Interviewer: The target is the bacterial UPF0235 protein DDW17_04230.

Target sequence: MVKIALKVITNAKKREIKMEGSSLKIKLISSPGEGKANQELVNFLSSMFGVKKSEIKIIRGEKERKKLLSLPLDEEVFRRIIEKIQRLQ

Starting nanobody, numbered sequentially: DVQLVESGGGLVQAGGSLRVSCAASGRLFPGSVMGWFRQAPGKEREFVAAIRLLLDRTYYADSVKGRFTISRDSAKNTVYLQMNSLKPEDTAVYYCAAGEVGDVSEIIRPSSYEYWGQGTQVTVSS

The predicted pose of the binder on its target:
């Protein structure tokens, strides 16, 4: 299990992921509210990291822009994916 | 808005090799999966192989492991399926698929994929 801190931006024109300092910035298309943004976040991370949606947990900040999530990944695999995302920036 | 175009199908003798390609036009998200399904007459479409574009992580159906290799050209949105040691039971229409797909339980299901090619026929004669 890996815990990640991230910031969510809603109402974007496209989904995007990038590193800002030591945390992730995630842009989502959904409007804020009613859980749609959180569902889009979980789906996006599931596809990016190749993990089950049901095993992604929002630990803190369910209703807030700044969130802490748990991902079912090894730390090494997580770091390799993050490094690739940074190089794509 | 992605279009997938398969190429490279054909007739080959059992024991032979064939390489099929799938070119994607348009933009795929970085975490997208591209893969291959096949459908023989009278059978359901079945999973063959897939590659997750982020880190080129690969997945194979048990029936093709060790014989088929999926790869891609990182400079192009093109994936390849190298098919070696072909058997008559590999005869099928091979379809390219792409989408934002989660873990392996989703990768093996046709319903997980948003975009599909029109297919290319592979025929393996005895």
């Amino acid at each position: 299990m890996v815990k990640i801190a991230l910031k969510v931006i809603t109402n974007a024109k496209k989904r995007e992921i990038k590193m800002e300092g030591s945390s992730l910035k995630i842009k989502l298309i959904s409007s804020p509210g009613e859980g749609k943004a959180n569902q889009e976040l979980v789906n996006f991370l599931s596809s990016m990291f190749g993990v089950k949606k049901s095993e992604i947990k929002i630990i803190r900040g369910e209703k807030e822009r700044k969130k802490l999530l748990s991902l079912p990944l090894d730390e090494e695999v997580f770091r390799r994916i993050i490094e690739k995302i940074q190089r794509l920036q | 808005d992605v279009q997938l175009v398969e190429s490279g199908g054909g007739l080959v003798q059992a024991g032979g090799s064939l390489r099929v390609s799938c070119a994607a036009s348009g933009r795929l998200f970085p975490g997208s999966v591209m893969g291959w399904f096949r459908q023989a007459p009278g059978k359901e479409r079945e999973f063959v192989a897939a590659i997750r574009l982020l880190l080129d992580r690969t997945y194979y159906a048990d029936s093709v492991k060790g014989r088929f290799t999926i790869s891609r050209d990182s400079a192009k949105n093109t994936v390849y399926l190298q098919m070696n040691s072909l058997k008559p039971e590999d005869t099928a229409v091979y379809y390219c698929a792409a989408g934002e797909v989660g873990d392996v339980s989703e990768i093996i299901r046709p319903s997980s994929y948003e975009y599909w090619g029109q297919g290319t026929q592979v025929t393996v004669s005895s």

Designer: All structures and binding effects here are computed, not measured.

Interviewer: What happens when the nanobody takes F29L in CDR1, R52N in CDR2 and D103E in CDR3?

Designer: Predicted affinity is far lower, with no reliable pose. In the starting design, F29 rests against target R15, R52 hydrogen-bonds to the backbone of target S47, and D103 lies against target V51 and K52. All three loops change at once, so the cause is unclear. The starting design remains the incumbent.

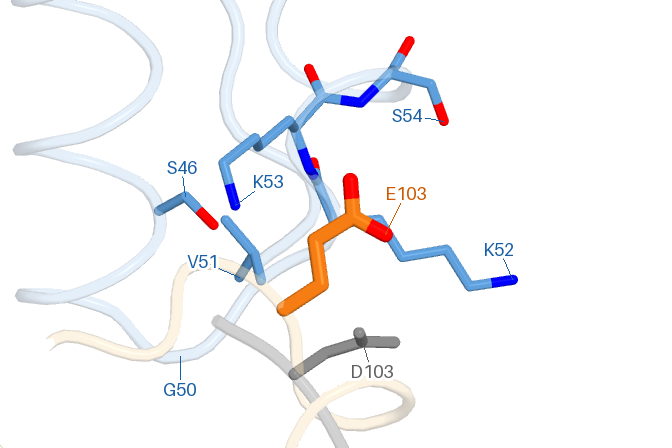
D103E laid onto the earlier pose near target V51 and K52, with the old side chain gray, the new one orange and target residues blue. Dashes in these pictures mark polar contacts in a single prediction; some don't hold up in repeat predictions, and the text doesn't count them.

Interviewer: And R27E, R52H and V101I?

Designer: The modelled interface improves, and this becomes the incumbent. R27 sits near target K14, positive beside positive, so glutamate plausibly relieves repulsion, though it makes no stable contact. H52 keeps the hydrogen bond to target S47, while I101 loses valine's backbone bond to that residue. Elsewhere in CDR2, some contacts go, but L54 gains a backbone hydrogen bond and D56 a salt bridge, both to target K84. No single mutation can claim the gain.

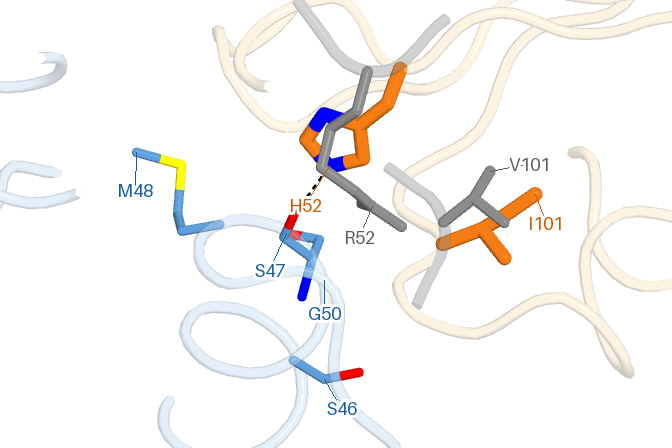
R52H and V101I near target S46, S47, M48 and G50.

Interviewer: How do F29I and L55S fare on that background?

Designer: They are expected to hurt. I29 gives up phenylalanine's contact with target R15. In CDR2, L55 packs against target I81, which serine only grazes. Losing that hydrophobic pairing may outweigh the packing that binder H52 and L54 gain.

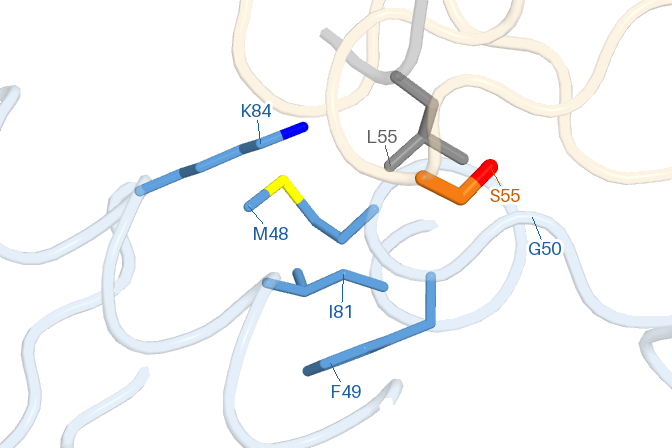
L55S near target I81 and K84.

Interviewer: What about L54T with I101T?

Designer: This mutant scores below the incumbent. L54 lies against target M48, K84 and I85. The shorter, more polar threonine keeps the backbone bond to K84 and touches target L88, but loses leucine's packing. Position 101 only brushes target S47 either way. A backbone-to-backbone hydrogen bond between binder G102 and target V51 also disappears, as does F29's contact.

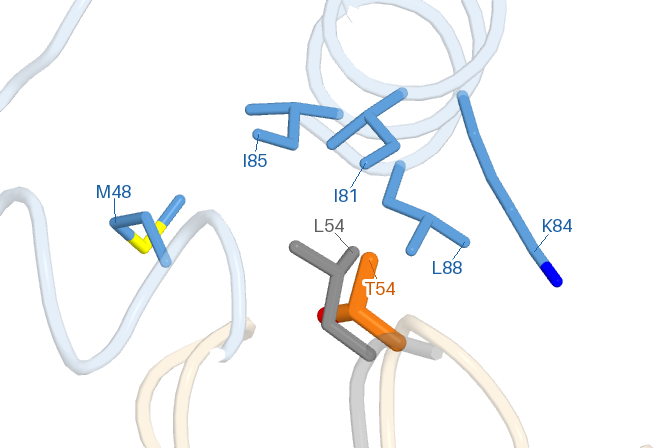
L54T among target M48, K84, I85 and L88.

Interviewer: Suppose F29Y is paired with G102F.

Designer: The result is expected to be a much weaker binder, and it has no dependable pose. Tyrosine only adds a hydroxyl to the ring beside target R15. Phenylalanine adds a whole ring where G102 bonds to target V51, and that close backbone approach may leave no room for it.

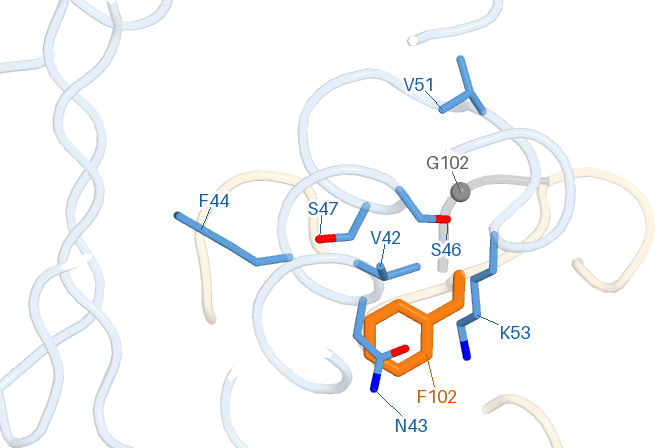
G102F laid onto the earlier pose near target S46, S47 and V51.

Interviewer: What do F29S and D56E do?

Designer: They are expected to help, and both carry forward into a new incumbent. The contacts don't explain why: S29 loses the packing against target R15, and E56 barely reaches target K84, where aspartate forms a salt bridge. Neither interaction seems essential.

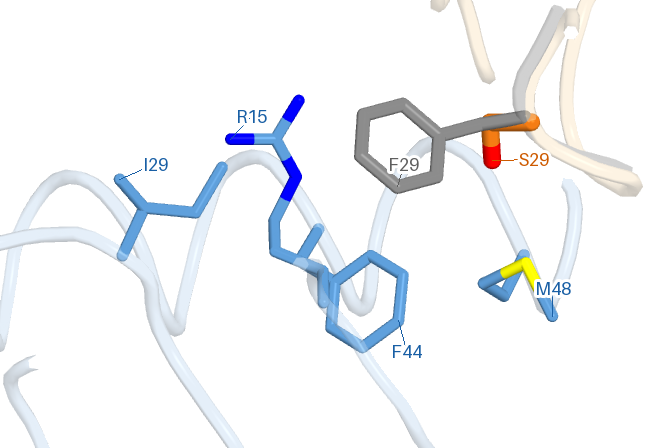
F29S near target R15, F44 and M48.

Interviewer: Next, I101L and G102M, side by side in CDR3?

Designer: The modelled interface deteriorates sharply. L101 makes only glancing contact with the target, much like isoleucine. M102 loses glycine's backbone bond to target V51 and merely skims target S46 and S47, while binder D103 comes away from target K52. The added side chain probably displaces this stretch of loop.

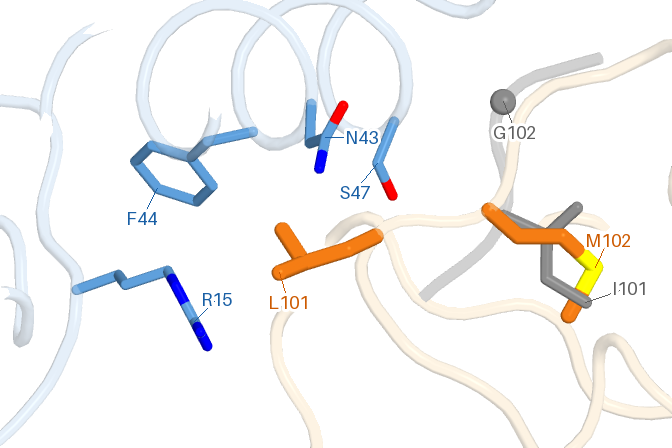
G102M and I101L near target N43 and S47, with the old binder laid onto the new pose.

Interviewer: And G102M with D103E instead?

Designer: It scores far below the incumbent, and its placement is uncertain. Both mutations lengthen residues that meet target V51 and K52. Glutamate preserves the charge, but that may not be enough in a close-fitting loop.

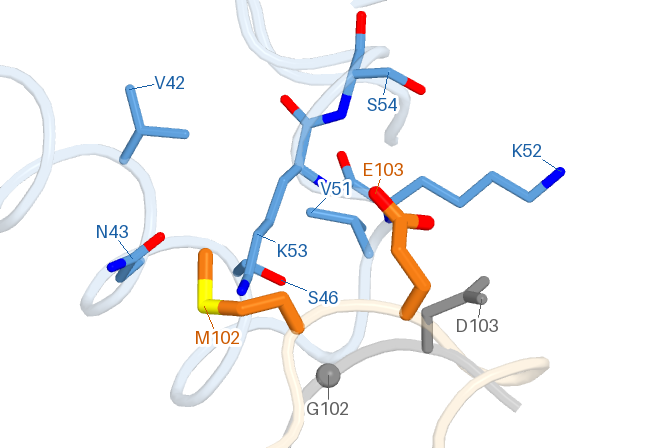
G102M and D103E laid onto the earlier pose near target S46, V51 and K52.

Interviewer: What comes of G31L with G102Y?

Designer: Predicted affinity is much lower. The nanobody adopts a different pose, with Y102 against target K84 and bonded through backbone to target R87, instead of V51. In CDR1, L31 packs against target M48, which glycine scarcely touches. These new contacts apparently cannot replace the original arrangement.

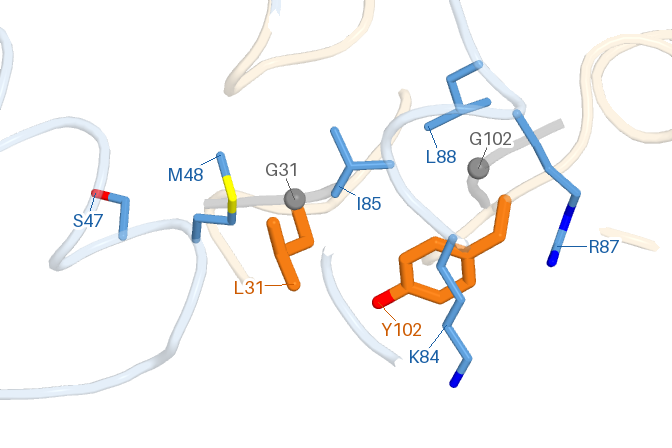
G102Y and G31L near target M48, K84 and R87, with the old binder laid onto the new pose.

Interviewer: How about E100H and D103E?

Designer: They are expected to hurt badly, and no convincing pose emerges. In CDR3, E100 forms a salt bridge with target R15, which a mostly neutral histidine is unlikely to reproduce. The residue against target K52 also grows longer, so either change could be responsible.

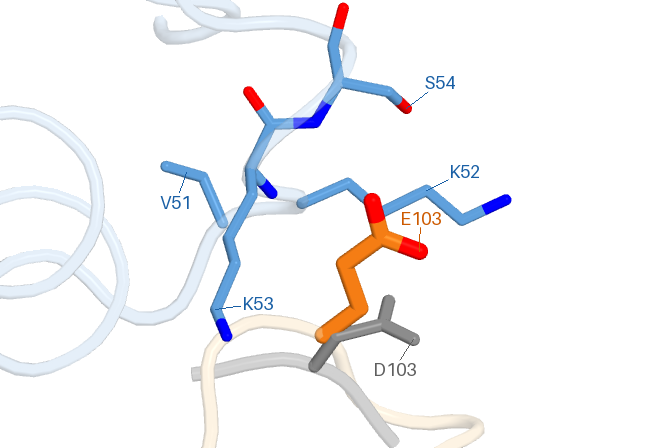
D103E laid onto the earlier pose near target K52 and K53.

Interviewer: What about G31P and S32G in CDR1?

Designer: This is expected to be a weaker binder. P31 gains packing against target M48, and G32 brushes target S47, where serine has no steady contact. Despite other gains, including a salt bridge from binder E106 to target K53, P30 leaves target L88 and G102 loses target V51. Changing the loop's flexibility may shift how the nanobody sits.

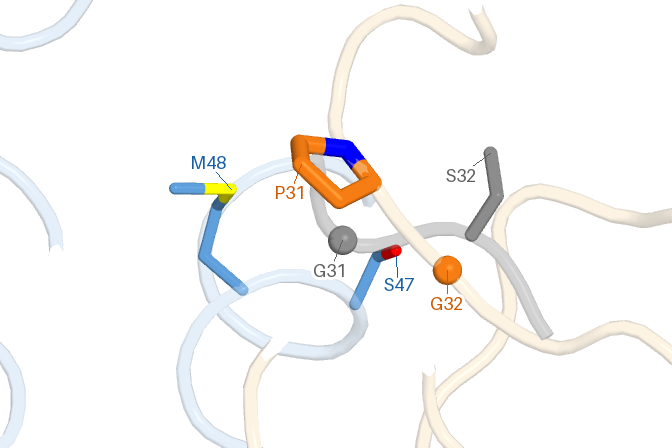
G31P and S32G beside target S47 and M48.

Interviewer: And L28I in CDR1 with I108P in CDR3?

Designer: Predicted affinity is higher, making this the incumbent. Neither position holds a steady contact with the target before or after, and binder L54 and R57 actually lose hydrogen bonds. Proline might stiffen CDR3 in a useful shape, but the contacts offer no explanation.

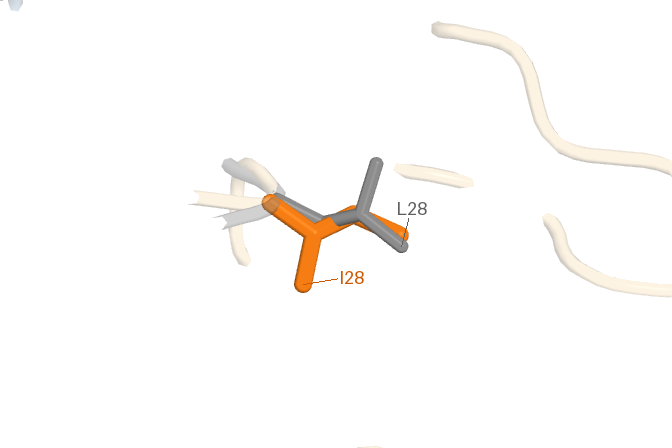
L28I, with no target residue close enough to be drawn.

Interviewer: What follows from P30I and L54T?

Designer: The mutant scores well below the incumbent. I30 keeps proline's contacts with target M48 and L88 and adds I85. T54 touches target K84 and L88 but again lets go of M48 and I85. Hydrogen bonding from T54 and a salt bridge from E56, both to target K84, don't compensate, suggesting that leucine's fit or proline's rigidity matters more.

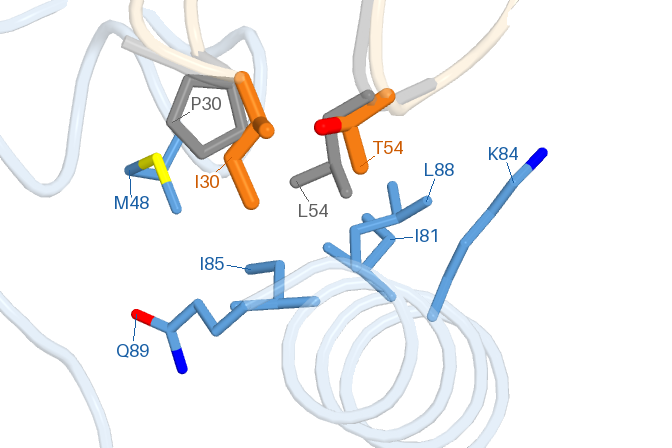
L54T and P30I near target M48, K84, I85 and L88.

Interviewer: Take P30T, G102P and D103T together.

Designer: Predicted affinity is drastically lower, without a trustworthy pose. Threonine brings a polar group to proline's place by target M48 and L88, and removes the negative charge beside target K52. Proline at 102 restricts the backbone and lacks an amide hydrogen, so it could disrupt the pairing with target V51.

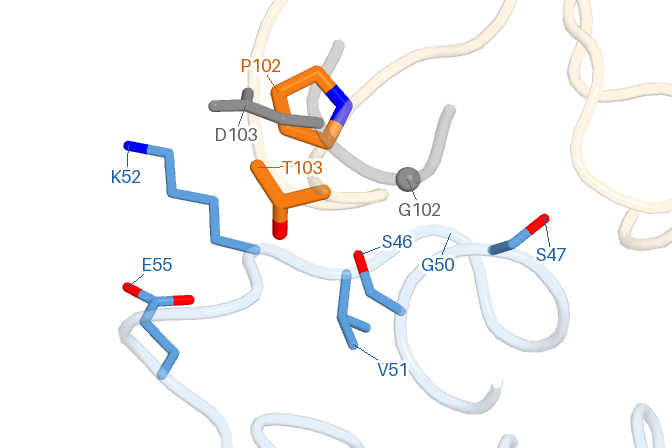
G102P and D103T near target G50, V51 and K52.

Interviewer: What is the effect of G31F and H52L?

Designer: The modelled interface deteriorates severely, leaving the pose unresolved. Leucine's side chain cannot make histidine's hydrogen bond to the target S47 backbone. Phenylalanine may also crowd target S47 and M48, which G31 lightly touches.

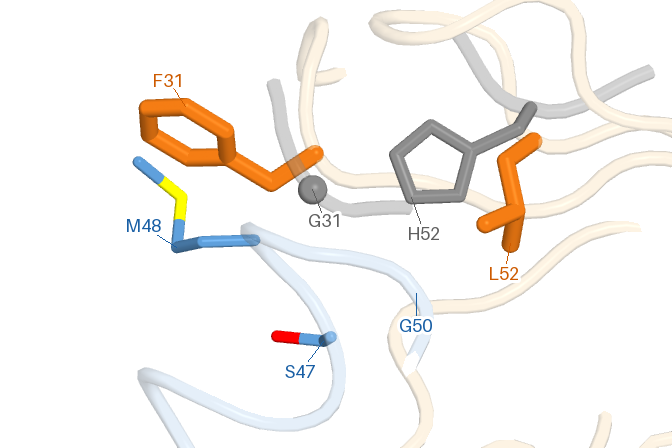
G31F and H52L near target S47, M48 and G50.

Interviewer: How do E27Q, L54H and R57K compare?

Designer: They are expected to hurt considerably. Position 27 stays in faint contact with target K14, and K57 loses arginine's light touch on target F49 and G50. H54 looks well connected, packing against target M48, I85 and L88 and hydrogen-bonding to M48 and K84. However, binder P30 loses target L88. A polar ring may suit this hydrophobic patch poorly despite its extra bonds.

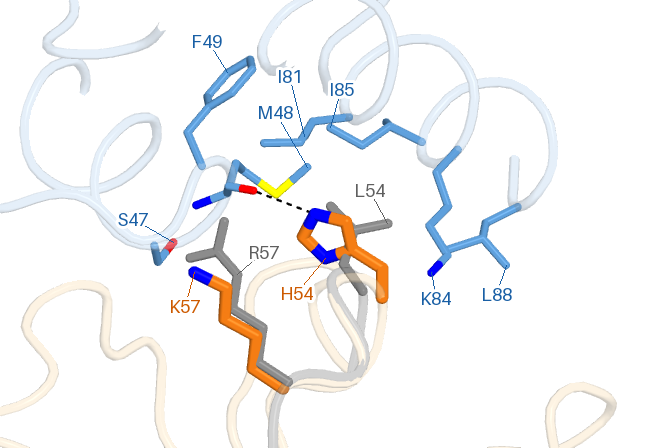
L54H and R57K near target M48, F49, K84, I85 and L88.

Interviewer: And S29D with P30N?

Designer: That is expected to be a far weaker binder. Position 29 trades a marginal contact with target M48 for one with target R15, without forming a salt bridge. Polar N30 hardly meets target M48 and L88, where proline packs. Binder L54 and E56 regain polar bonds to target K84, which again seem a poor substitute.

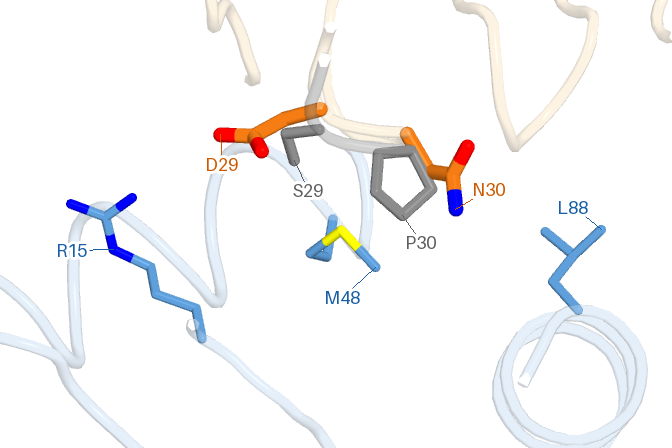
P30N and S29D near target R15, M48 and L88.

Interviewer: What about E100W and G102L?

Designer: This mutant scores far below the incumbent and yields no credible pose. Tryptophan cannot form the salt bridge to target R15, and leucine adds bulk at the backbone bond to target V51. Both CDR3 attachments are probably disturbed.

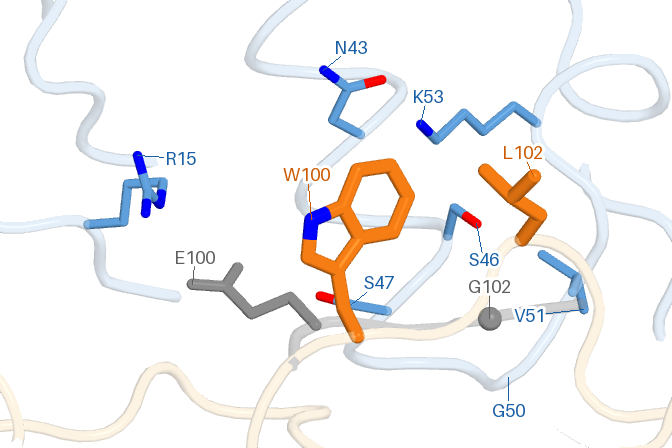
G102L and E100W laid onto the earlier pose near target R15, S47 and V51.

Interviewer: And S29G with D103R?

Designer: Predicted affinity is much lower, and the pose is undetermined. Glycine removes a side chain that only grazes target M48, and may loosen CDR1. Arginine puts a long, positive side chain where aspartate meets target K52, so repulsion or crowding is plausible.

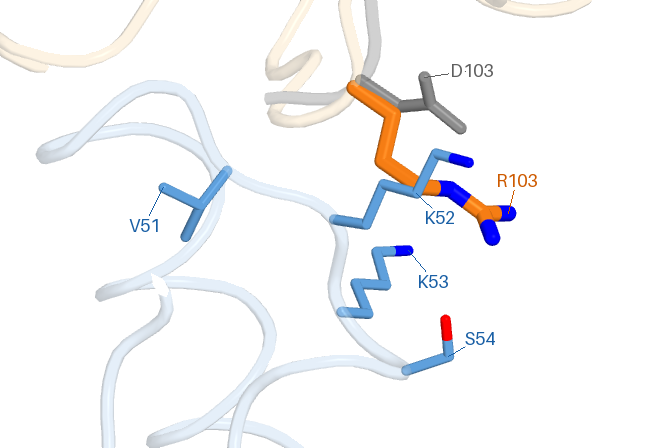
D103R laid onto the earlier pose near target K52 and K53.

Interviewer: Which design comes out best overall?

Designer: The incumbent carrying R27E, L28I, F29S, R52H, D56E, V101I and I108P. Its predicted affinity is far higher than the starting design's, and its interface is modelled with confidence.

Final sequence: DVQLVESGGGLVQAGGSLRVSCAASGEISPGSVMGWFRQAPGKEREFVAAIHLLLERTYYADSVKGRFTISRDSAKNTVYLQMNSLKPEDTAVYYCAAGEIGDVSEIPRPSSYEYWGQGTQVTVSS

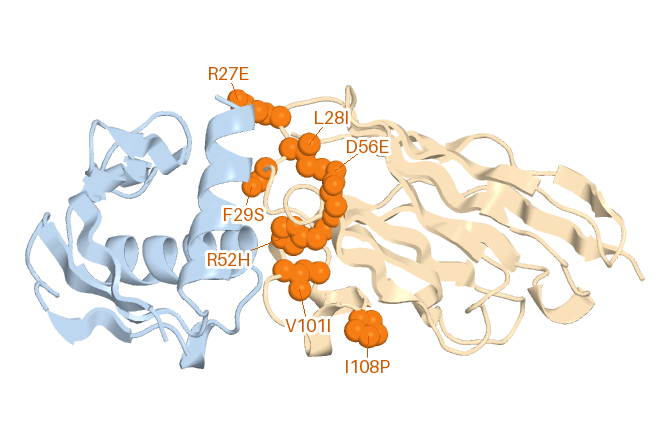
The whole final complex, with the target pale blue, the binder pale orange and side chains that differ from the start as orange spheres.

Interviewer: What does this target want from a binder?

Designer: The predictions favor hydrophobic residues against its helices: binder P30 on target M48 and L88, L54 on target M48, K84 and I85, and L55 on target I81. They also favor a hydrogen-bond donor at binder position 52, here histidine, facing the target S47 backbone.

In CDR3, they favor E100 for the salt bridge to target R15, G102 for backbone pairing with target V51, and the short, acidic D103 against target K52. Every mutant that changes 102 or 103 scores far lower, even with glutamate at 103. Because mutations always come in groups, these preferences are inferred from patterns.

The predictions disfavor polar replacements at binder positions 30, 54 and 55, replacing the glycines at 31 and 102, and probably a positive charge facing target K14 or K52. Extra polar bonds to target K84 do not appear to make up for lost hydrophobic fit.